# Recognition of a DUF982 domain by a nanobody

The surface covered by this nanobody had two parts: a helical face, where nonpolar side chains lay among charged ones, and an extended strand near the N-terminus. It belonged to a DUF982 domain-containing protein from the Rhizobium/Agrobacterium group.

Target sequence: MSVVVTTSASWRAPVLIRIGFGSSEAVRSPSEALDYLVERWPREVGDHHKIALHKCLVATTGAIPVEVAREAFISAAIEAYVLA

Starting nanobody: QVQLVESGGGLVQAGGSLRLSCAASGFTSTNIVMWWYRQAPGKEREWVAAIFLALGLTWYADSVKGRFTISRDNAKNTVYLQMNSLKPEDTAVYYCNVQEILSGGTIITYWGQGTQVTVSA

Predicted structure:
């Protein structure tokens, strides 16, 4: 068994989101996006939420460009009404 | 202490079936993704199936859709890969991979030792 600790490469531009009544938050990478998608997302799992989870997960492995995951995350944020 | 135990590999004729198991334990997070990867001789390791345990969401590579099914034991972090309609092209070492998703975007990835699957014509 081997163990690897990673964070993914950053996007060229962050995605700004606002969950609830707080200030907007900058999400800068697929691995940061996963934290939001898993822990802080509005509870309803929509089609774009599932796609964003998958693309961000695959991007953390290097199998797809991080910017593809960014586009998927934006779509999930629009679906959940959290895009700032 | 995290532990990964893979089992279920073997030799099977084309058209046959095998079920792989991955028992994972010792995680402190509930945000766990379990993957199956495979690596054929001379090829790069590729993912074939994944399950996000907390949400029960699953994904498959196009090459295995409709033939492979990933599933879980509800009581434990044990994941199965049911492989049906096996082809010689499925011959590979199959690896269990576990990712813990932590606050702040840190990912801890654990790799198993692998189990050989051989599909004869």
């Amino acid at each position: 068994m081997s163990v690897v600790v990673t964070t993914s490469a950053s996007w060229r531009a962050p995605v700004l989101i606002r969950i609830g009544f707080g200030s907007s938050e900058a999400v800068r990478s697929p691995s940061e996006a996963l934290d939001y998608l898993v822990e802080r997302w509005p509870r309803e799992v929509g089609d774009h939420h599932k796609i964003a989870l998958h693309k961000c997960l695959v991007a953390t492995t290097g199998a797809i460009p991080v910017e593809v995951a960014r586009e998927a995350f934006i779509s999930a944020a629009i679906e959940a009404y959290v895009l700032a | 202490q995290v532990q990964l135990v893979e089992s279920g590999g073997g030799l099977v004729q084309a058209g046959g079936s095998l079920r792989l198991s991955c028992a994972a334990s010792g995680f402190t997070s509930t945000n766990i993704v379990m993957w199956w990867y495979r690596q054929a001789p001379g090829k790069e390791r590729e993912w074939v199936a994944a399950i996000f345990l907390a949400l029960g969401l699953t994904w498959y590579a196009d090459s295995v859709k409709g033939r492979f099914t990933i599933s879980r034991d509800n009581a434990k972090n044990t994941v199965y890969l049911q492989m049906n309609s096996l082809k010689p092209e499925d011959t590979a070492v199959y690896y269990c991979n576990v990712q813990e998703i932590l606050s702040g975007g840190t990912i801890i990835t654990y790799w198993g030792q692998g189990t050989q699957v051989t599909v004869s014509a």

All structures and binding outcomes described here were computational estimates, and none was measured. Residues are numbered sequentially along each chain, without an antibody numbering scheme. Each trial introduced mutations into the template, the best design up to that point, and was compared with it.

## 1. S103F

Ser103, in the binder's CDR3 loop, only grazed the target's Asp35. With S103F engineered into the binder, the target was predicted to find it an unchanged partner. Phenylalanine made the same marginal contact, suggesting that its ring had little nonpolar surface within reach. The template was kept.

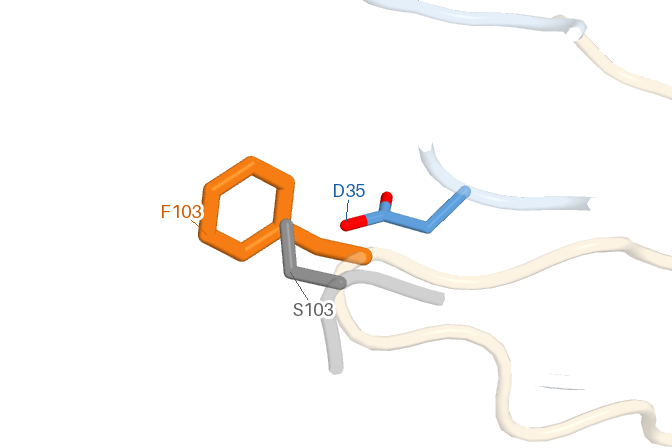
S103F beside the target's Asp35, with the old side chain in gray, the new one in orange and target residues in blue. These views use one predicted model apiece and draw its polar contacts as dashes; a bond that most other predictions lack is treated as absent in the text.

## 2. S103N

The same serine, still at the fringe of the target's Asp35, was replaced by asparagine. The computed annotation was affinity-neutral, and the mutation was dropped. The amide brushed the target's Asp35 and Glu39 without forming a hydrogen bond. Elsewhere, the binder's Trp35 reached the target's Val58, to no evident benefit.

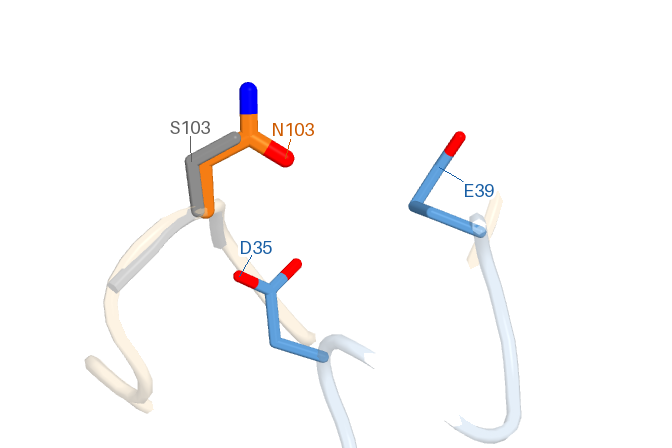
S103N with the target's Asp35 and Glu39.

## 3. L102F and T109S

In CDR3, Leu102 skimmed the target's Asp35, while Thr109 paired backbone to backbone with the target's Val4. The modelled effect of mutating both was a probable wash, so the template stood. Phe102 remained peripheral. Ser109 kept the pairing and rested against Val4, although the binder's Ile108 lost contact with the target's Val5. A main-chain bond could plausibly survive such a conservative change.

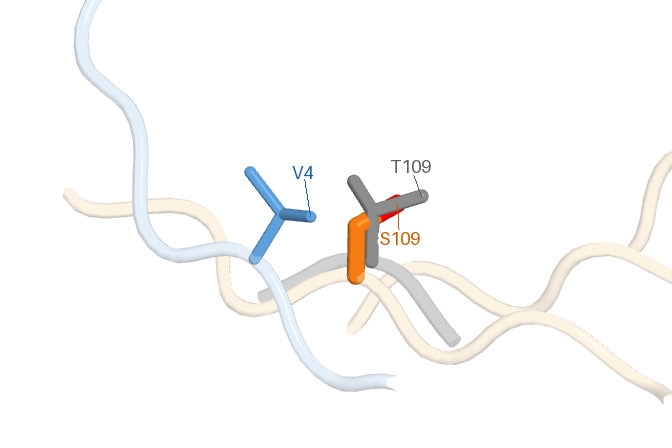
T109S with the target's Val4.

## 4. L102Y

The binder's Leu102, in slight contact with the target's Asp35, next became tyrosine. The target was expected to hold this variant about as tightly as the template, which was retained. Tyrosine also only grazed Asp35. Like phenylalanine, it apparently lay too far out to use its ring.

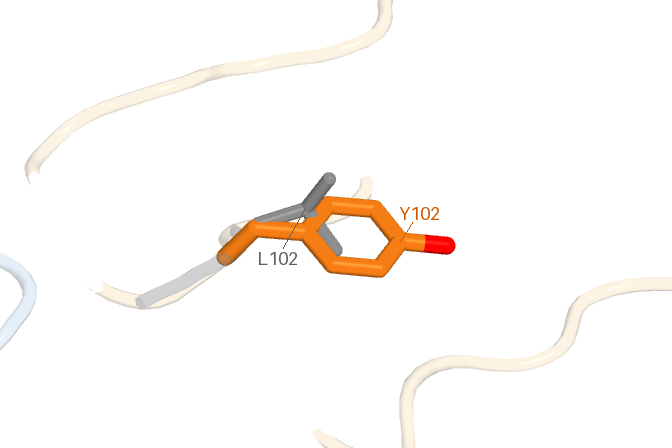
L102Y, with no target residue close enough to be drawn.

## 5. L55F and I108S

Leu55 in CDR2 lightly touched the target's His49 and Leu53, and Ile108 in CDR3 lay against the target's Val5. The pair of mutations was predicted to be affinity-neutral and was not adopted. Phe55 settled against the target's Val38, Val45, His49 and Leu53, whereas Ser108 only brushed the strand. A gain on the helices may have offset a loss on the strand, but neither mutation was tested alone.

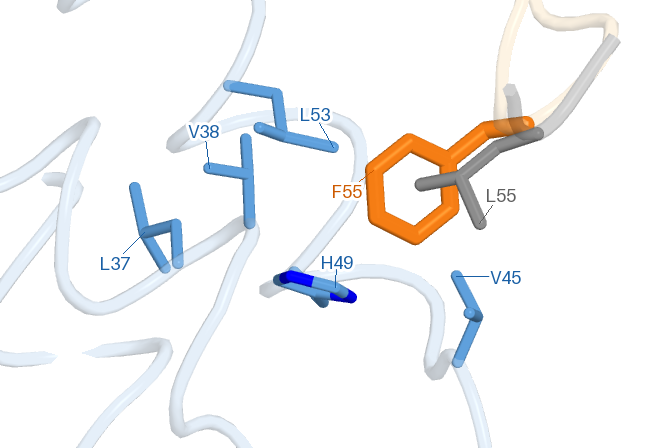
L55F among the target's Leu37, Val38, Val45, His49 and Leu53.

## 6. S103K

Lysine replaced the binder's Ser103, placing a positive charge near the target's Asp35, which serine had scarcely touched. The prediction was a probable wash, leaving the template in place. No salt bridge formed. With aromatic, polar and basic replacements all making little difference, position 103 appeared to lie outside the working interface.

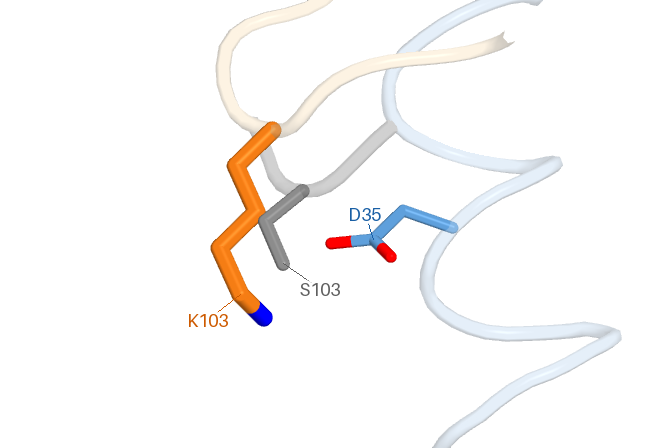
S103K near the target's Asp35.

## 7. L57I and T106I

The binder's Leu57, in CDR2, leaned on the target's Lys50, and Thr106 in CDR3 skimmed target residues Val5 to Thr7. With both changed to isoleucine, the target was predicted to find the nanobody a tighter partner, and this became the template.

Both isoleucines kept their predecessors' contacts. Elsewhere, the binder's Ile101 reached the target's Val38 and its Ile107 reached Leu34, while its Trp59 and Ile107 lost the target's Leu57 and Thr60, respectively. Branching close to the backbone may have adjusted the fit, but the contacts gave no clear explanation, and neither mutation could be credited alone.

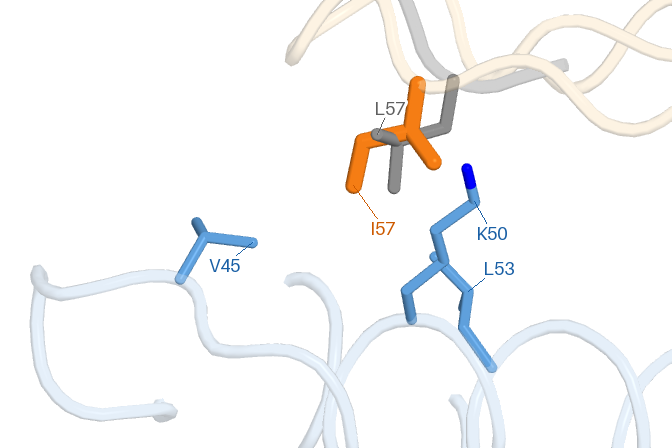
L57I with the target's Val45, Lys50 and Leu53.

## 8. G104D and I106F

The backbone of the binder's Gly104 hydrogen-bonded to the target's Asp35, and the newly installed Ile106 skimmed Val5 to Thr7. The computed annotation for the two mutations was affinity-reducing, and both were discarded. Phe106 gained contact with the target's Thr7, but Asp104 had no lasting partner, and the binder's Ile101 and Ile107 lost Val38 and Leu34. Repulsion between the two aspartates was a plausible cause, although the phenylalanine could have contributed.

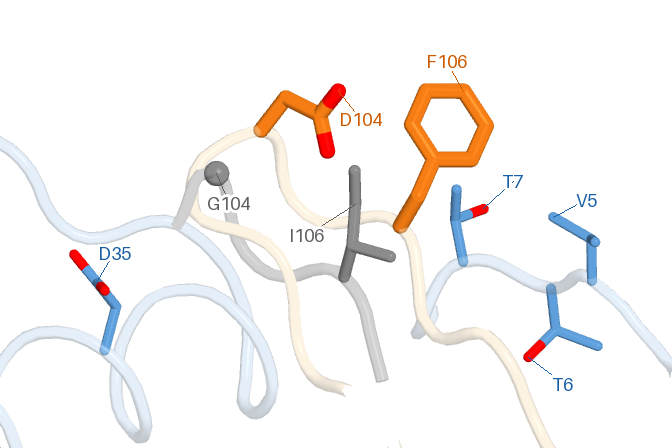
G104D and I106F with the target's Val5, Thr6, Thr7 and Asp35.

## 9. A54R, I108Y and T109D

Ala54 in CDR2 had no regular contact with the target, while the binder's Ile108 lay against Val5 and its Thr109 paired with Val4. Together, the mutations were modelled as a probable wash, and the template was unchanged.

Arg54 hydrogen-bonded to the backbone of the target's Val38, Tyr108 covered Val3 and Val5, and Asp109 kept the pairing. However, the binder's Trp111 lost its backbone bond to the target's Ser2, and its Ile101 and Ile107 left Leu34. Gains and losses may have cancelled.

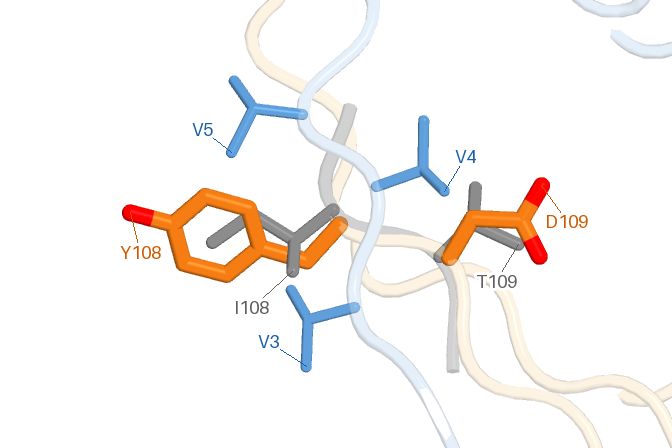
I108Y and T109D along the target's Val3, Val4 and Val5.

## 10. G105D

Gly105 in CDR3 lay in glancing contact with the target's Thr6, Thr7, Ser31, Glu32 and Asp35. With aspartate there, the nanobody was predicted to be a looser partner, so glycine stayed.

Asp105 made hydrogen bonds to the target's Ser8, Ser29 and Ser31. Yet the binder's Gly104 lost its bond to Asp35, and its Asn31 and Ile101 both left Val38. The new bonds probably did not repay the cost of rearranging the loop and bringing a carboxylate near acidic residues.

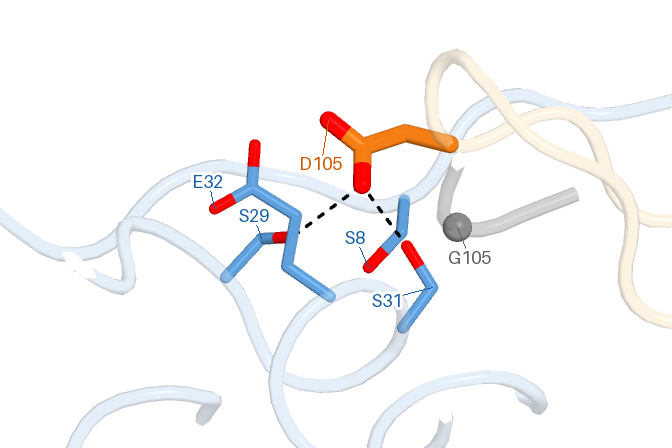
G105D with the target's Ser8, Ser29, Ser31 and Glu32.

## 11. A54R

The binder's Ala54, which lacked a consistent target contact, was now changed to arginine on its own. This mutation was computed to be affinity-enhancing and entered the template. Arg54 again reached the backbone of the target's Val38, and the binder's Gln99 gained a hydrogen bond to Thr60. A long, positively charged hydrogen-bond donor likely suited this acidic neighborhood. In trial 9, the accompanying mutations had apparently masked its benefit.

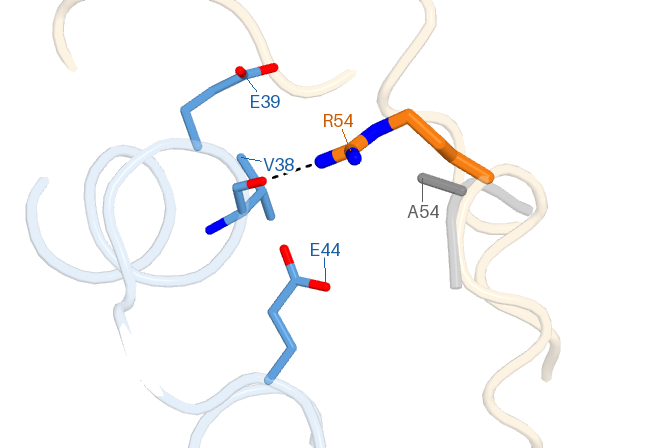
A54R with the target's Val38, Glu39 and Glu44.

## 12. L55Y and I101E

The binder's Leu55 now grazed the target's Glu44, while Ile101 in CDR3 rested on the target's Val38 and Leu57. The modelled result of mutating both was a probable impairment, and a severe one, so the template stood. The variant could not be placed reliably on the target, leaving its contacts unknown. Forcing a charge into a hydrophobic patch was the likelier cause, though the tyrosine could not be excluded.

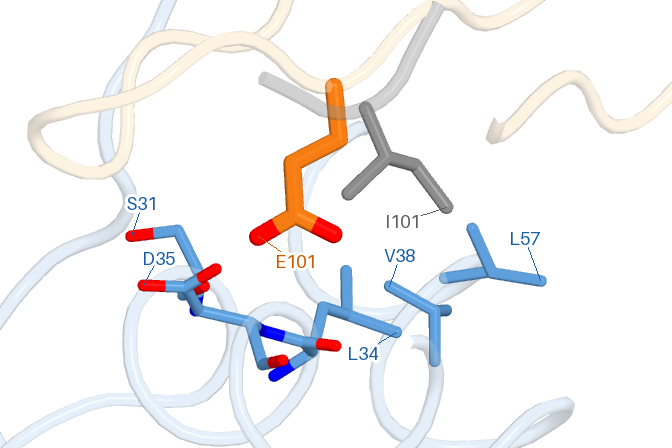
I101E laid onto the template's pose, with the target's Ser31, Leu34, Asp35, Val38 and Leu57.

## 13. I101G

This trial removed the side chain of the binder's Ile101, which spanned the target's Val38 and Leu57. The target was predicted to find the variant a far looser partner, and isoleucine was retained. Gly101 made no persistent contact, and the binder's Gly105 lost its backbone bond to the target's Ser31. The isoleucine thus appeared to be a hydrophobic anchor that also steadied the loop, consistent with the preceding trial.

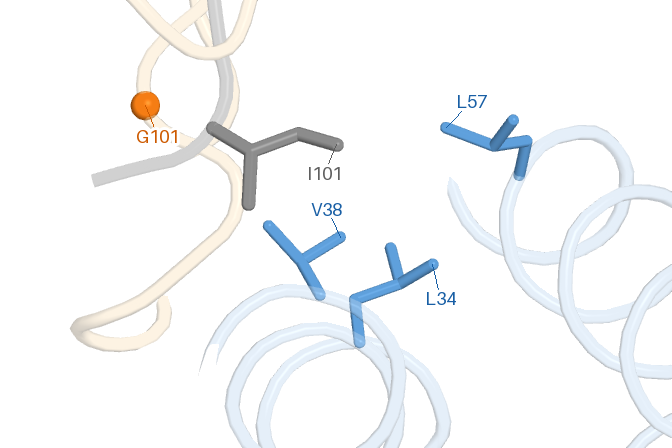
I101G with the target's Leu34, Val38 and Leu57.

## 14. T30R, T58I and Q99L

Thr30 in CDR1 had no stable partner, Thr58 in CDR2 bonded through its backbone to the target's Lys50, and Gln99 in CDR3 hydrogen-bonded to the target's Thr60. The combination was predicted to be affinity-enhancing and became the template.

Arg30 formed a salt bridge with the target's Glu39, and Ile58 preserved the backbone bond. Leu99 traded the polar contact for packing against the target's Leu57, which the binder's Trp59 also regained as Ile101 released it. Charge pairing and hydrophobic burial could both have helped, but their shares were not separated.

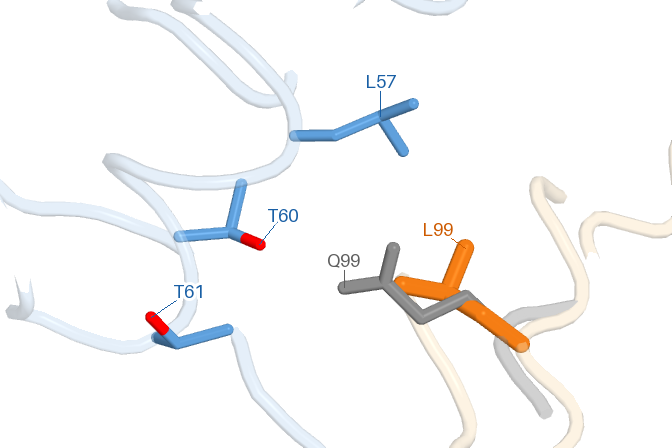
Q99L with the target's Leu57, Thr60 and Thr61.

## 15. F52L, I108Y and T109D

Phe52 in CDR2 covered the target's Val38 and Leu53, and the binder's Ile108 lay against Val5. Its Thr109 now held the backbone of Val4 through both main chain and side chain. The computed effect of the three mutations was a probable wash, and none was kept.

Leu52 and Tyr108 preserved the existing nonpolar contacts, but Asp109 lacked the side-chain bond. The binder's Trp111 also lost the target's Ser2, and its Leu99 lost Leu57. New contacts from the binder's Ile107 to Thr6, Ser31 and Thr60 may have compensated.

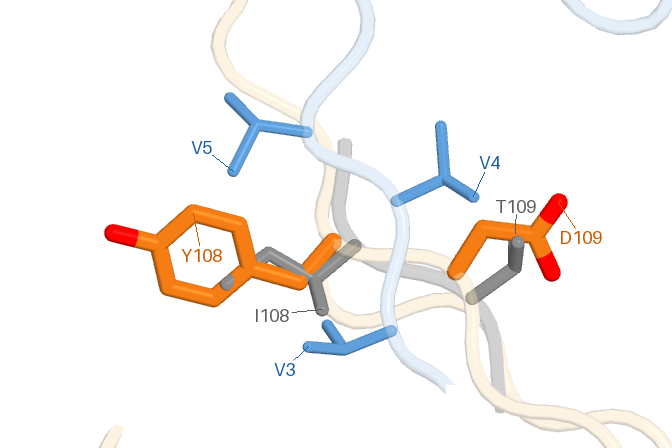
T109D and I108Y along the target's Val3, Val4 and Val5.

## 16. T109D

The binder's Thr109, bonded through both main chain and side chain to the target's Val4, was replaced by aspartate alone. The nanobody was predicted to become a looser partner, so threonine remained. The backbone pairing survived, but the side-chain bond disappeared, probably because a carboxylate cannot donate a hydrogen bond as a hydroxyl can. Companion mutations may have hidden this cost in trials 9 and 15.

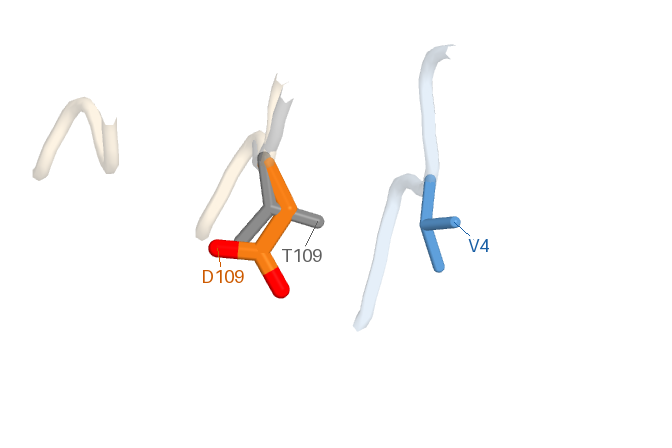
T109D with the target's Val4.

## What the target favored

The best design was the template from trial 14, carrying T30R, A54R, L57I, T58I, Q99L and T106I. It had a confidently modelled interface and was predicted to bind far better than the starting nanobody.

Final nanobody: QVQLVESGGGLVQAGGSLRLSCAASGFTSRNIVMWWYRQAPGKEREWVAAIFLRLGIIWYADSVKGRFTISRDNAKNTVYLQMNSLKPEDTAVYYCNVLEILSGGIIITYWGQGTQVTVSA

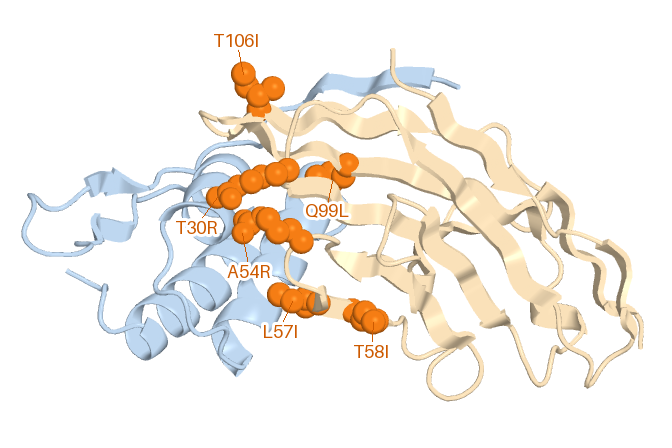
The final complex, with the target in pale blue, the binder in pale orange and the side chains that differ from the start as orange spheres.

On the helices, the predictions favored nonpolar side chains over the target's Leu34, Val38, Leu53 and Leu57. The binder's Ile101 was the clearest requirement, accompanied by Val33, Trp35, Phe52, Trp59 and Leu99. At the acidic edge, they favored arginine at binder position 54 and, with less direct evidence, at position 30 opposite the target's Glu39.

Along the strand, the binder's Ile107, Thr109 and Trp111 paired with the backbone of the target's Thr6, Val4 and Ser2, and position 109 appeared best served by a small hydroxyl-bearing side chain. Glycines at binder positions 104 and 105 bonded to the target's Asp35 and Ser31, whereas changes at 102 and 103 made little difference. The predictions argued against removing the side chain at 101 and against acidic residues at 105 and 109, and probably also at 101 and 104.